Mutating a nanobody against a Nitrospira DUF433 protein

The target is a DUF433 domain-containing protein from Nitrospira sp.

Target sequence: MTTATSHPYIVSSDNILHGTPIVAGTRTPVRAIAELWKFGVAPEEILVRLPQLTLAQVFDALSYYQDQRSAIDEDIARQRVSADQIHPRLR

Starting nanobody, numbered sequentially along the chain: QVQLQESGGGLVQPGGSLRLSCAASGSDAIILLVGWYRQPPGKQREWVATILLLGFTSYADSVKGRFAISRDNAKNTVYLQMNDLKPEDTAVYYCNAFYGGRDSWGQGTQVTVSS

Folding the sequences together gives this model.
Amino acid sequence: MTTATSHPYIVSSDNILHGTPIVAGTRTPVRAIAELWKFGVAPEEILVRLPQLTLAQVFDALSYYQDQRSAIDEDIARQRVSADQIHPRLR
Amino acid sequence: QVQLQESGGGLVQPGGSLRLSCAASGSDAIILLVGWYRQPPGKQREWVATILLLGFTSYADSVKGRFAISRDNAKNTVYLQMNDLKPEDTAVYYCNAFYGGRDSWGQGTQVTVSS
Repeated sequence: MTTATSHPYIVSSDNILHGTPIVAGTRTPVRAIAELWKFGVAPEEILVRLPQLTLAQVFDALSYYQDQRSAIDEDIARQRVSADQIHPRLR
Repeated sequence: QVQLQESGGGLVQPGGSLRLSCAASGSDAIILLVGWYRQPPGKQREWVATILLLGFTSYADSVKGRFAISRDNAKNTVYLQMNDLKPEDTAVYYCNAFYGGRDSWGQGTQVTVSS
């Protein structure tokens, strides 16, 4: 189930405490777009890697990320911990 | 400088399977924002699939449900498992990585699906 946000292209994937924000009509989480951007990938270059998105969706996701920075950074950190548990040789 | 080397291409019958590999070397890297692209005969290169470092994957509609991208970070290698291959999947397949503000491309591996 998805719930609208104040950002026109971003919906919550679950409106109970466990929702992850995604681009509406896709399964692309905002954290994936933020991860690319934080690695230095420009918004236009994000489209090369995720070309099913539009540039408006990418900018809206990054705007959402800036509004919800702490929550999304915590989500990214949780995903990194889970990856380390599965592959202990990853540094 | 990251270097990418694809392998695993070949000739296969429709309905068959192939597994492509993209091995990265030349940096100690936690690169790897990696994608697979393909260039069918006489057409422009098109996106196939992307895998991000933390495991998010995305696929072109034409391959969704048939192809699976995965990574083995210990070997610094990304794979593309291709199942239920069709003649329209015939192409040169390229991997791409983004590192240090730059794209790196492999040399490509030919996949031919024909009876």

All structures and binding effects described here come from computation, and none has been measured.

1. L33R, in CDR1, scores far below the starting design. The binder's Leu33 rests against Leu36 and Arg49 of the target, and with arginine in its place the model cannot settle on a binding mode. The likely trouble is that a long, positively charged side chain is pushed toward a leucine and another arginine, which offer it neither a polar partner nor an opposite charge.

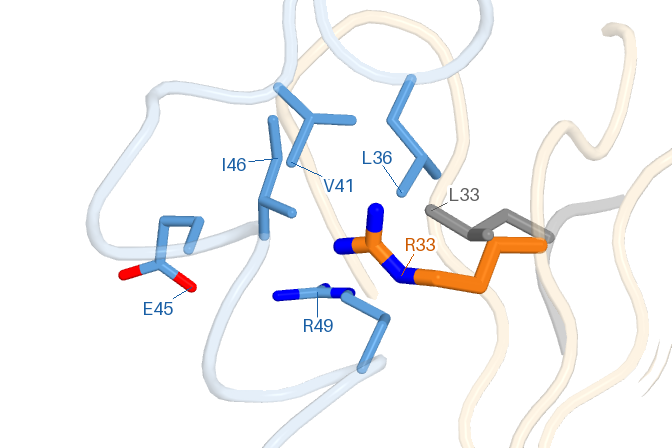
L33R laid onto the parent's pose near target Leu36, Glu45 and Arg49, with the old side chain gray, the new one orange and target residues blue. Only one of the repeated predictions is pictured each time, with dashes for its possible hydrogen bonds; the description keeps to bonds found in a majority of the models.

2. L54R, in CDR2, is predicted to impair binding. Leu54 lies against the target's helical residues Glu35 and Arg80. The arginine makes a salt bridge with Glu35 and reaches Ile76 and Gln79, but gives up the contact with Arg80. The new ion pair apparently does not pay for the lost leucine packing, perhaps because it also brings a positive charge close to Arg80.

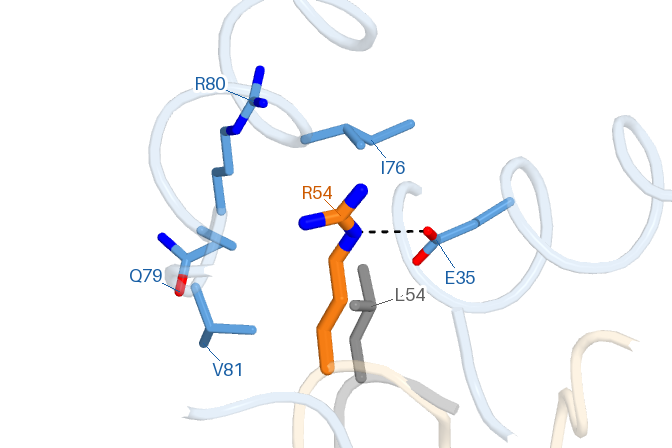
L54R with target Glu35, Ile76, Gln79 and Arg80.

3. With F98S, in CDR3, the variant comes out behind in the prediction. The ring of Phe98 covers target Val41 and lies alongside Arg49, whereas the serine variant cannot be placed reliably on the target. Serine is small and polar, so it probably leaves bare a patch that needs nonpolar cover.

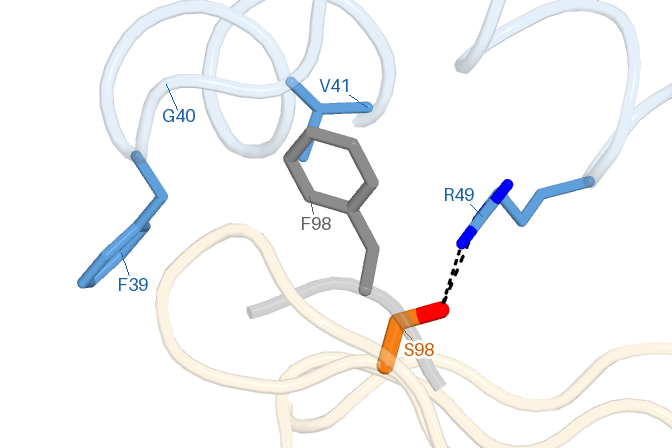
F98S with target Phe39, Gly40, Val41 and Arg49.

4. G101R, also in CDR3, scores above the parent and is carried forward. Neither the glycine nor the arginine holds a steady contact with the target, so direct interactions do not explain the gain. The one change at the interface is that the binder's Asp103 no longer sits close to the like-charged Glu45 of the target. Replacing a flexible glycine may adjust the loop and ease that repulsion, though this is only an inference.

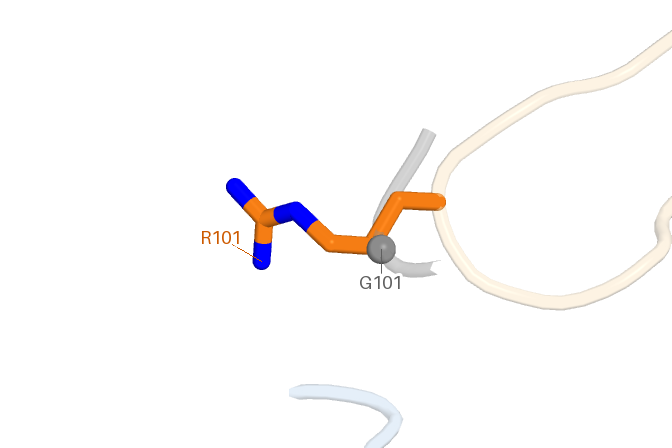
G101R, with no target residue close enough to be drawn.

5. The CDR2 mutation S58Y is predicted to impair binding severely. In the parent, Ser58 hydrogen-bonds to Gln52 in a target loop, and with tyrosine there no dependable complex emerges. Tyrosine keeps a hydroxyl but carries it at the far end of a rigid ring, which probably cannot reproduce the serine's short-range bond or fit in the space available.

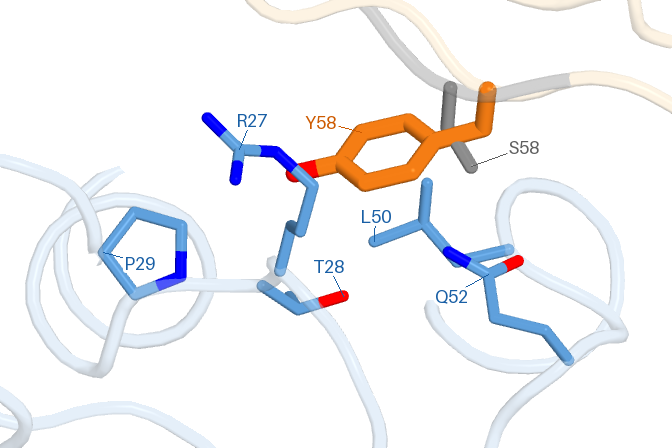
S58Y with target Arg27, Thr28, Leu50 and Gln52.

6. F56Q, in CDR2, scores below the parent. Phe56 spreads across the target's Arg27, Thr28 and Pro29 loop and onto Ala32 in the adjoining helix, while glutamine retains only Pro29. The binder's Leu52 also loses target Ala32, although its Leu32 picks up target Leu36. A broad, flat ring seems to suit this surface better than a slender polar chain, and it may help seat its neighbour too.

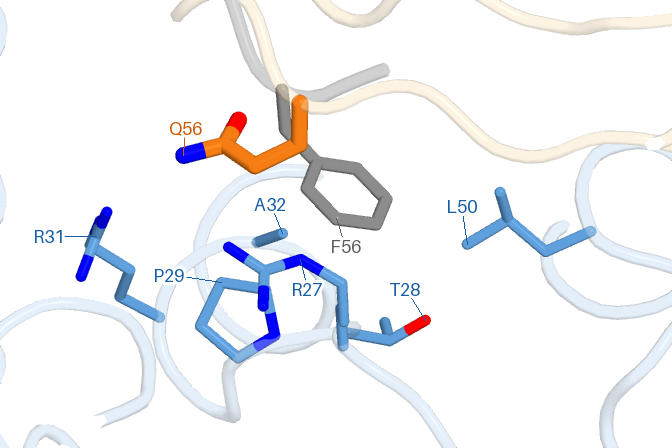
F56Q with target Arg27, Thr28, Pro29 and Ala32.

7. F98L, in CDR3, comes out ahead in the prediction and becomes the new parent. Phe98 touches target Val41, Glu45 and Arg49; leucine keeps only Val41, and the nanobody shifts on the target. In the new pose the binder's Ser58 releases target Gln52, which instead packs against framework Trp47 and hydrogen-bonds to Asp61 and the backbone of Tyr59. Taken with F98S, this suggests that position 98 needs a hydrophobic side chain but not an aromatic one. Some of the gain may come from the fuller grip on Gln52, well away from the mutation.

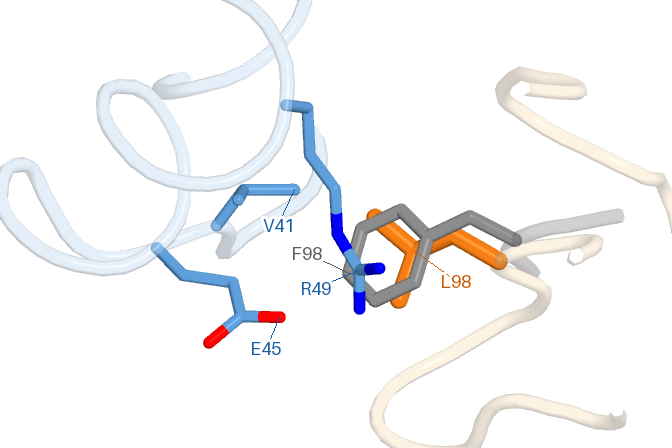
F98L with target Val41, Glu45 and Arg49.

8. For D103W, in CDR3, the prediction falls far behind the parent. Asp103 forms a salt bridge with target Arg49, and tryptophan replaces it with packing against Glu45 and Arg49. The pose moves: the binder's Leu32 gains target Leu36, but Leu98 comes off target Val41 and Phe56 off target Arg27. The bulky indole probably makes its own contacts at the cost of better ones elsewhere.

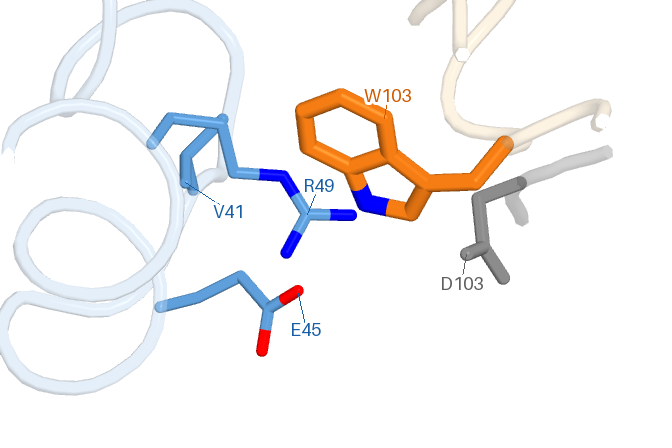
D103W with target Val41, Glu45 and Arg49.

9. T50E, in CDR2, scores far below the parent. The binder's Thr50 hydrogen-bonds to the backbone of target Arg49 and nestles against target Leu50, and the glutamate variant has no well-defined position on the target. An acid near an arginine can look attractive, but the partner here is the main chain. A backbone carbonyl needs a donor, which the threonine hydroxyl can supply and a carboxylate cannot, and the longer side chain would probably bury its charge against the leucine.

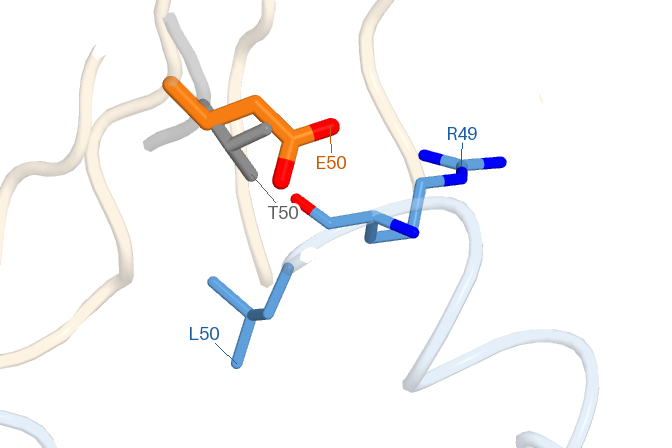
T50E with target Arg49 and Leu50.

10. N96Q, at the base of CDR3, is predicted to impair binding sharply. Asn96 hydrogen-bonds to target Arg49, but glutamine only grazes that residue, and the binder's Leu98 loses target Val41 as well. The two side chains carry the same amide and differ by one methylene. Reach therefore seems to be what matters, with the longer chain misplacing the amide and disturbing the nearby packing.

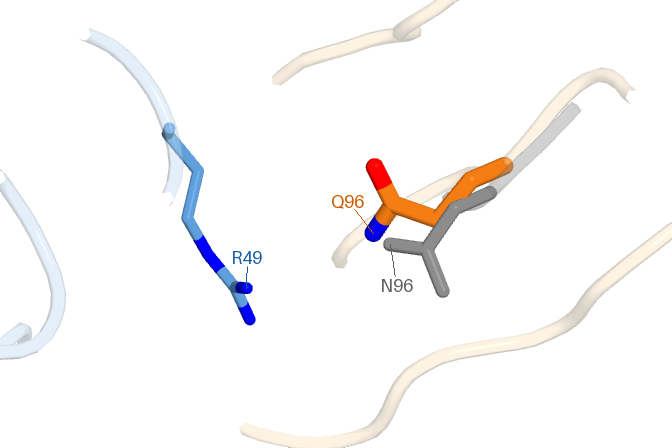
N96Q with target Arg49.

11. The L53P variant, mutated in CDR2, comes out behind in the prediction. Leu53 makes only a glancing contact with target Glu35 in this parent, and proline is just as marginal against Ala83 and Ile86. The losses appear at its neighbours, with Leu54 leaving target Arg80 and Phe56 leaving target Ala32. Proline restricts the backbone and removes an amide hydrogen, so it plausibly reshapes the loop that presents those side chains.

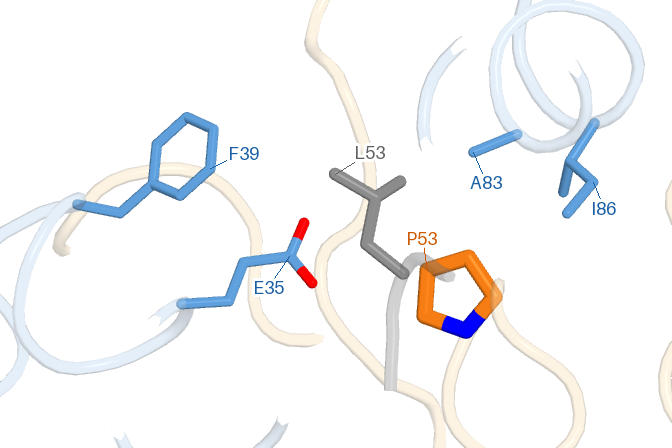
L53P with target Glu35, Phe39, Ala83 and Ile86.

12. L32F, in CDR1, scores below the parent. Both leucine and phenylalanine lie against target Phe39, so the larger ring finds no new partner, and the pose shifts. Target Gln52 returns to the binder's Ser58 and loses Trp47, Tyr59 and Asp61, undoing the arrangement that came with F98L. Extra bulk in CDR1 seems to tilt the nanobody enough to cost it contacts in another part of the interface.

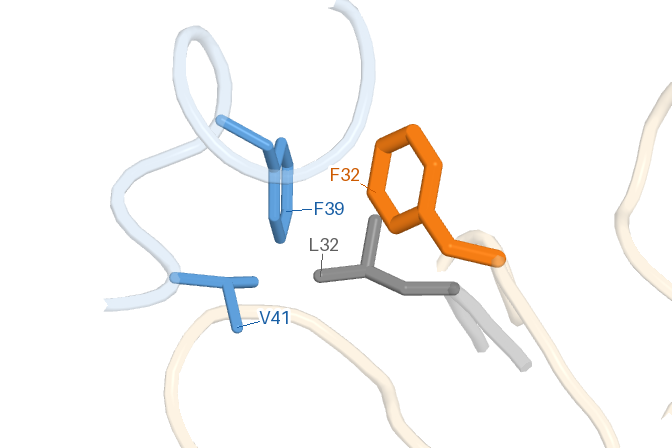
L32F with target Phe39 and Val41.

13. D103S, in CDR3, scores about level with the parent and is not kept. The salt bridge from Asp103 to target Arg49 disappears, and serine scarcely reaches the arginine. The bridge thus seems to contribute little net binding in the model, as is common for ion pairs that must compete with water. It also suggests that D103W suffered from the size of tryptophan more than from the missing charge.

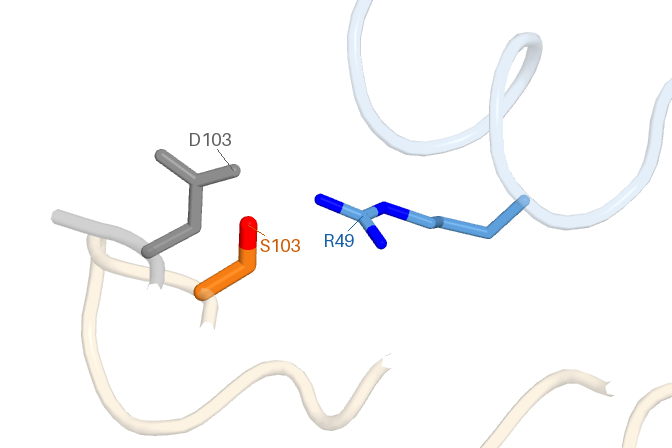
D103S with target Arg49.

14. L52M, in CDR2, leaves predicted binding essentially unchanged, and the parent is retained. The binder's Leu52 sits on Ala32 and Leu36 of a target helix. Methionine keeps both and extends to Glu35, while the binder's Leu98 slips off target Val41. The gain and loss may offset each other, and either aliphatic side chain appears to serve on this helix face.

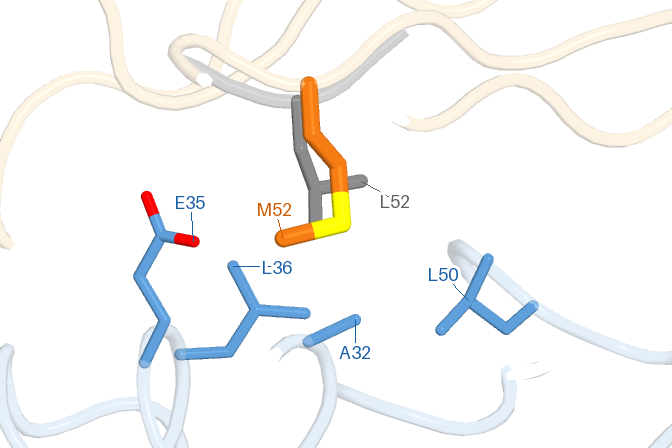
L52M with target Ala32, Glu35 and Leu36.

15. With S58W, in CDR2, the variant scores far below the parent. Ser58 now only brushes target Leu50 and Gln52, whereas tryptophan lies against target Thr28 and hydrogen-bonds to it. The nanobody moves, bringing Arg101 onto target Gly40, but Phe56 loses target Ala32 and Asn96 loses its hydrogen bond to target Arg49. As with tyrosine, a large ring here probably cannot be accommodated without displacing the rest of the binder.

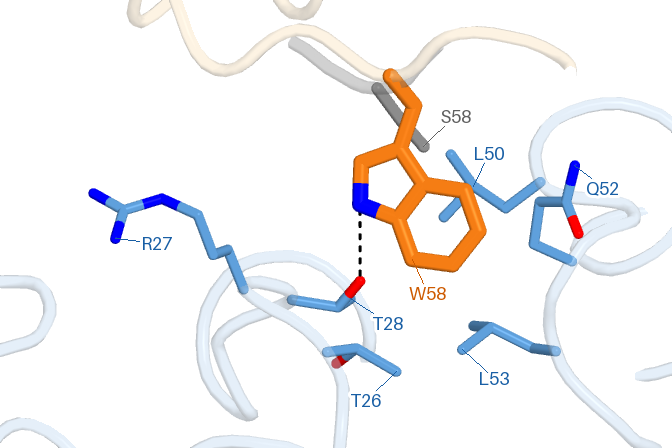
S58W with target Arg27, Thr28, Leu50 and Gln52.

16. S58R is predicted to impair binding by a wide margin. Where serine hardly meets the target, arginine hydrogen-bonds to Thr28 and the backbone of Arg27, and presses against both residues and Leu50. The binder's Phe56 leaves target Arg27 and Thr28 for Leu17 and Arg31, and target Leu36 passes from the binder's Leu52 to its Leu32. Arginine appears to take over the surface that Phe56 was using. Across all the substitutions at position 58, the simplest reading is that serine suits the site because it is small.

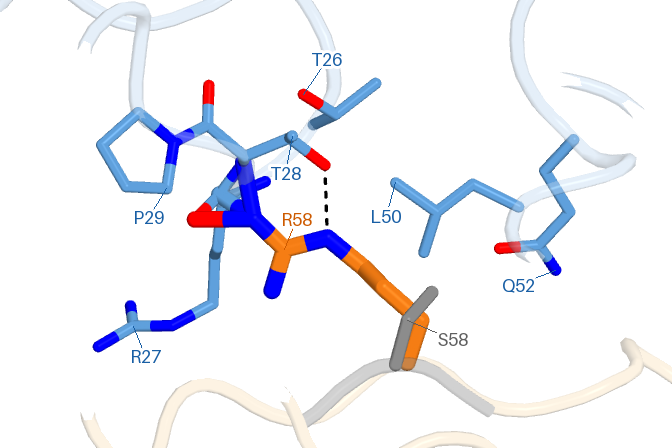
S58R with target Arg27, Thr28, Pro29 and Leu50.

17. L33A, in CDR1, is predicted to improve binding and is kept. Leu33 contacts target Leu36 and Arg49, while alanine gives up Leu36 and only skims Arg49. Meanwhile the binder's Thr50 moves its packing from target Leu50 to Arg49. Since arginine at position 33 scored so poorly, a plausible reading is that space here is tight, and that a short side chain lets target Arg49 settle against the surrounding binder residues.

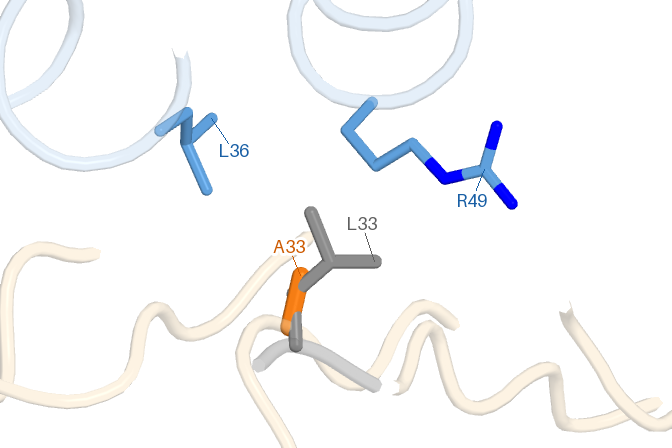
L33A with target Leu36 and Arg49.

The best design overall carries G101R, F98L and L33A. It scores far above the starting nanobody, and its interface is modelled with confidence.

Final sequence: QVQLQESGGGLVQPGGSLRLSCAASGSDAIILAVGWYRQPPGKQREWVATILLLGFTSYADSVKGRFAISRDNAKNTVYLQMNDLKPEDTAVYYCNALYGRRDSWGQGTQVTVSS

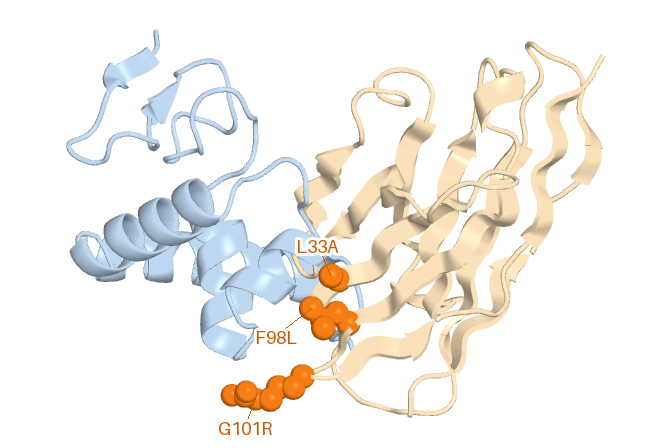
The final complex, with the target pale blue, the binder pale orange and the side chains that differ from the start as orange spheres.

The predictions favor a binder that fits closely around target Arg49, with short polar side chains at the right distance: Thr50 bonding to its backbone and Asn96 also hydrogen-bonding to it. Beside them, position 33 does best as alanine. Asp103 adds a salt bridge, but serine does about as well.

Around this centre, the target's nonpolar surfaces call for hydrophobic side chains of matched size. The model favors leucine at binder position 98 for Val41, leucine at 32 for Phe39, leucine or methionine at 52 for Ala32 and Leu36, and phenylalanine at 56 for the Arg27 to Pro29 loop. Leucine at 54 is preferred to arginine, even beside target Glu35. The better-scoring pose also holds target Gln52 with Trp47, Asp61 and the Tyr59 backbone, although those residues were never mutated. Arginine is favored over glycine at 101 without any steady contact.

The predictions argue against large side chains at binder positions 33, 58 and 103, a bigger ring at 32, glutamate at 50, a longer amide at 96, proline at 53, and polar replacements at 56 and 98. Above all, they favor keeping the existing contacts seated, since a new hydrogen bond or salt bridge repeatedly fails to make up for the packing it displaces.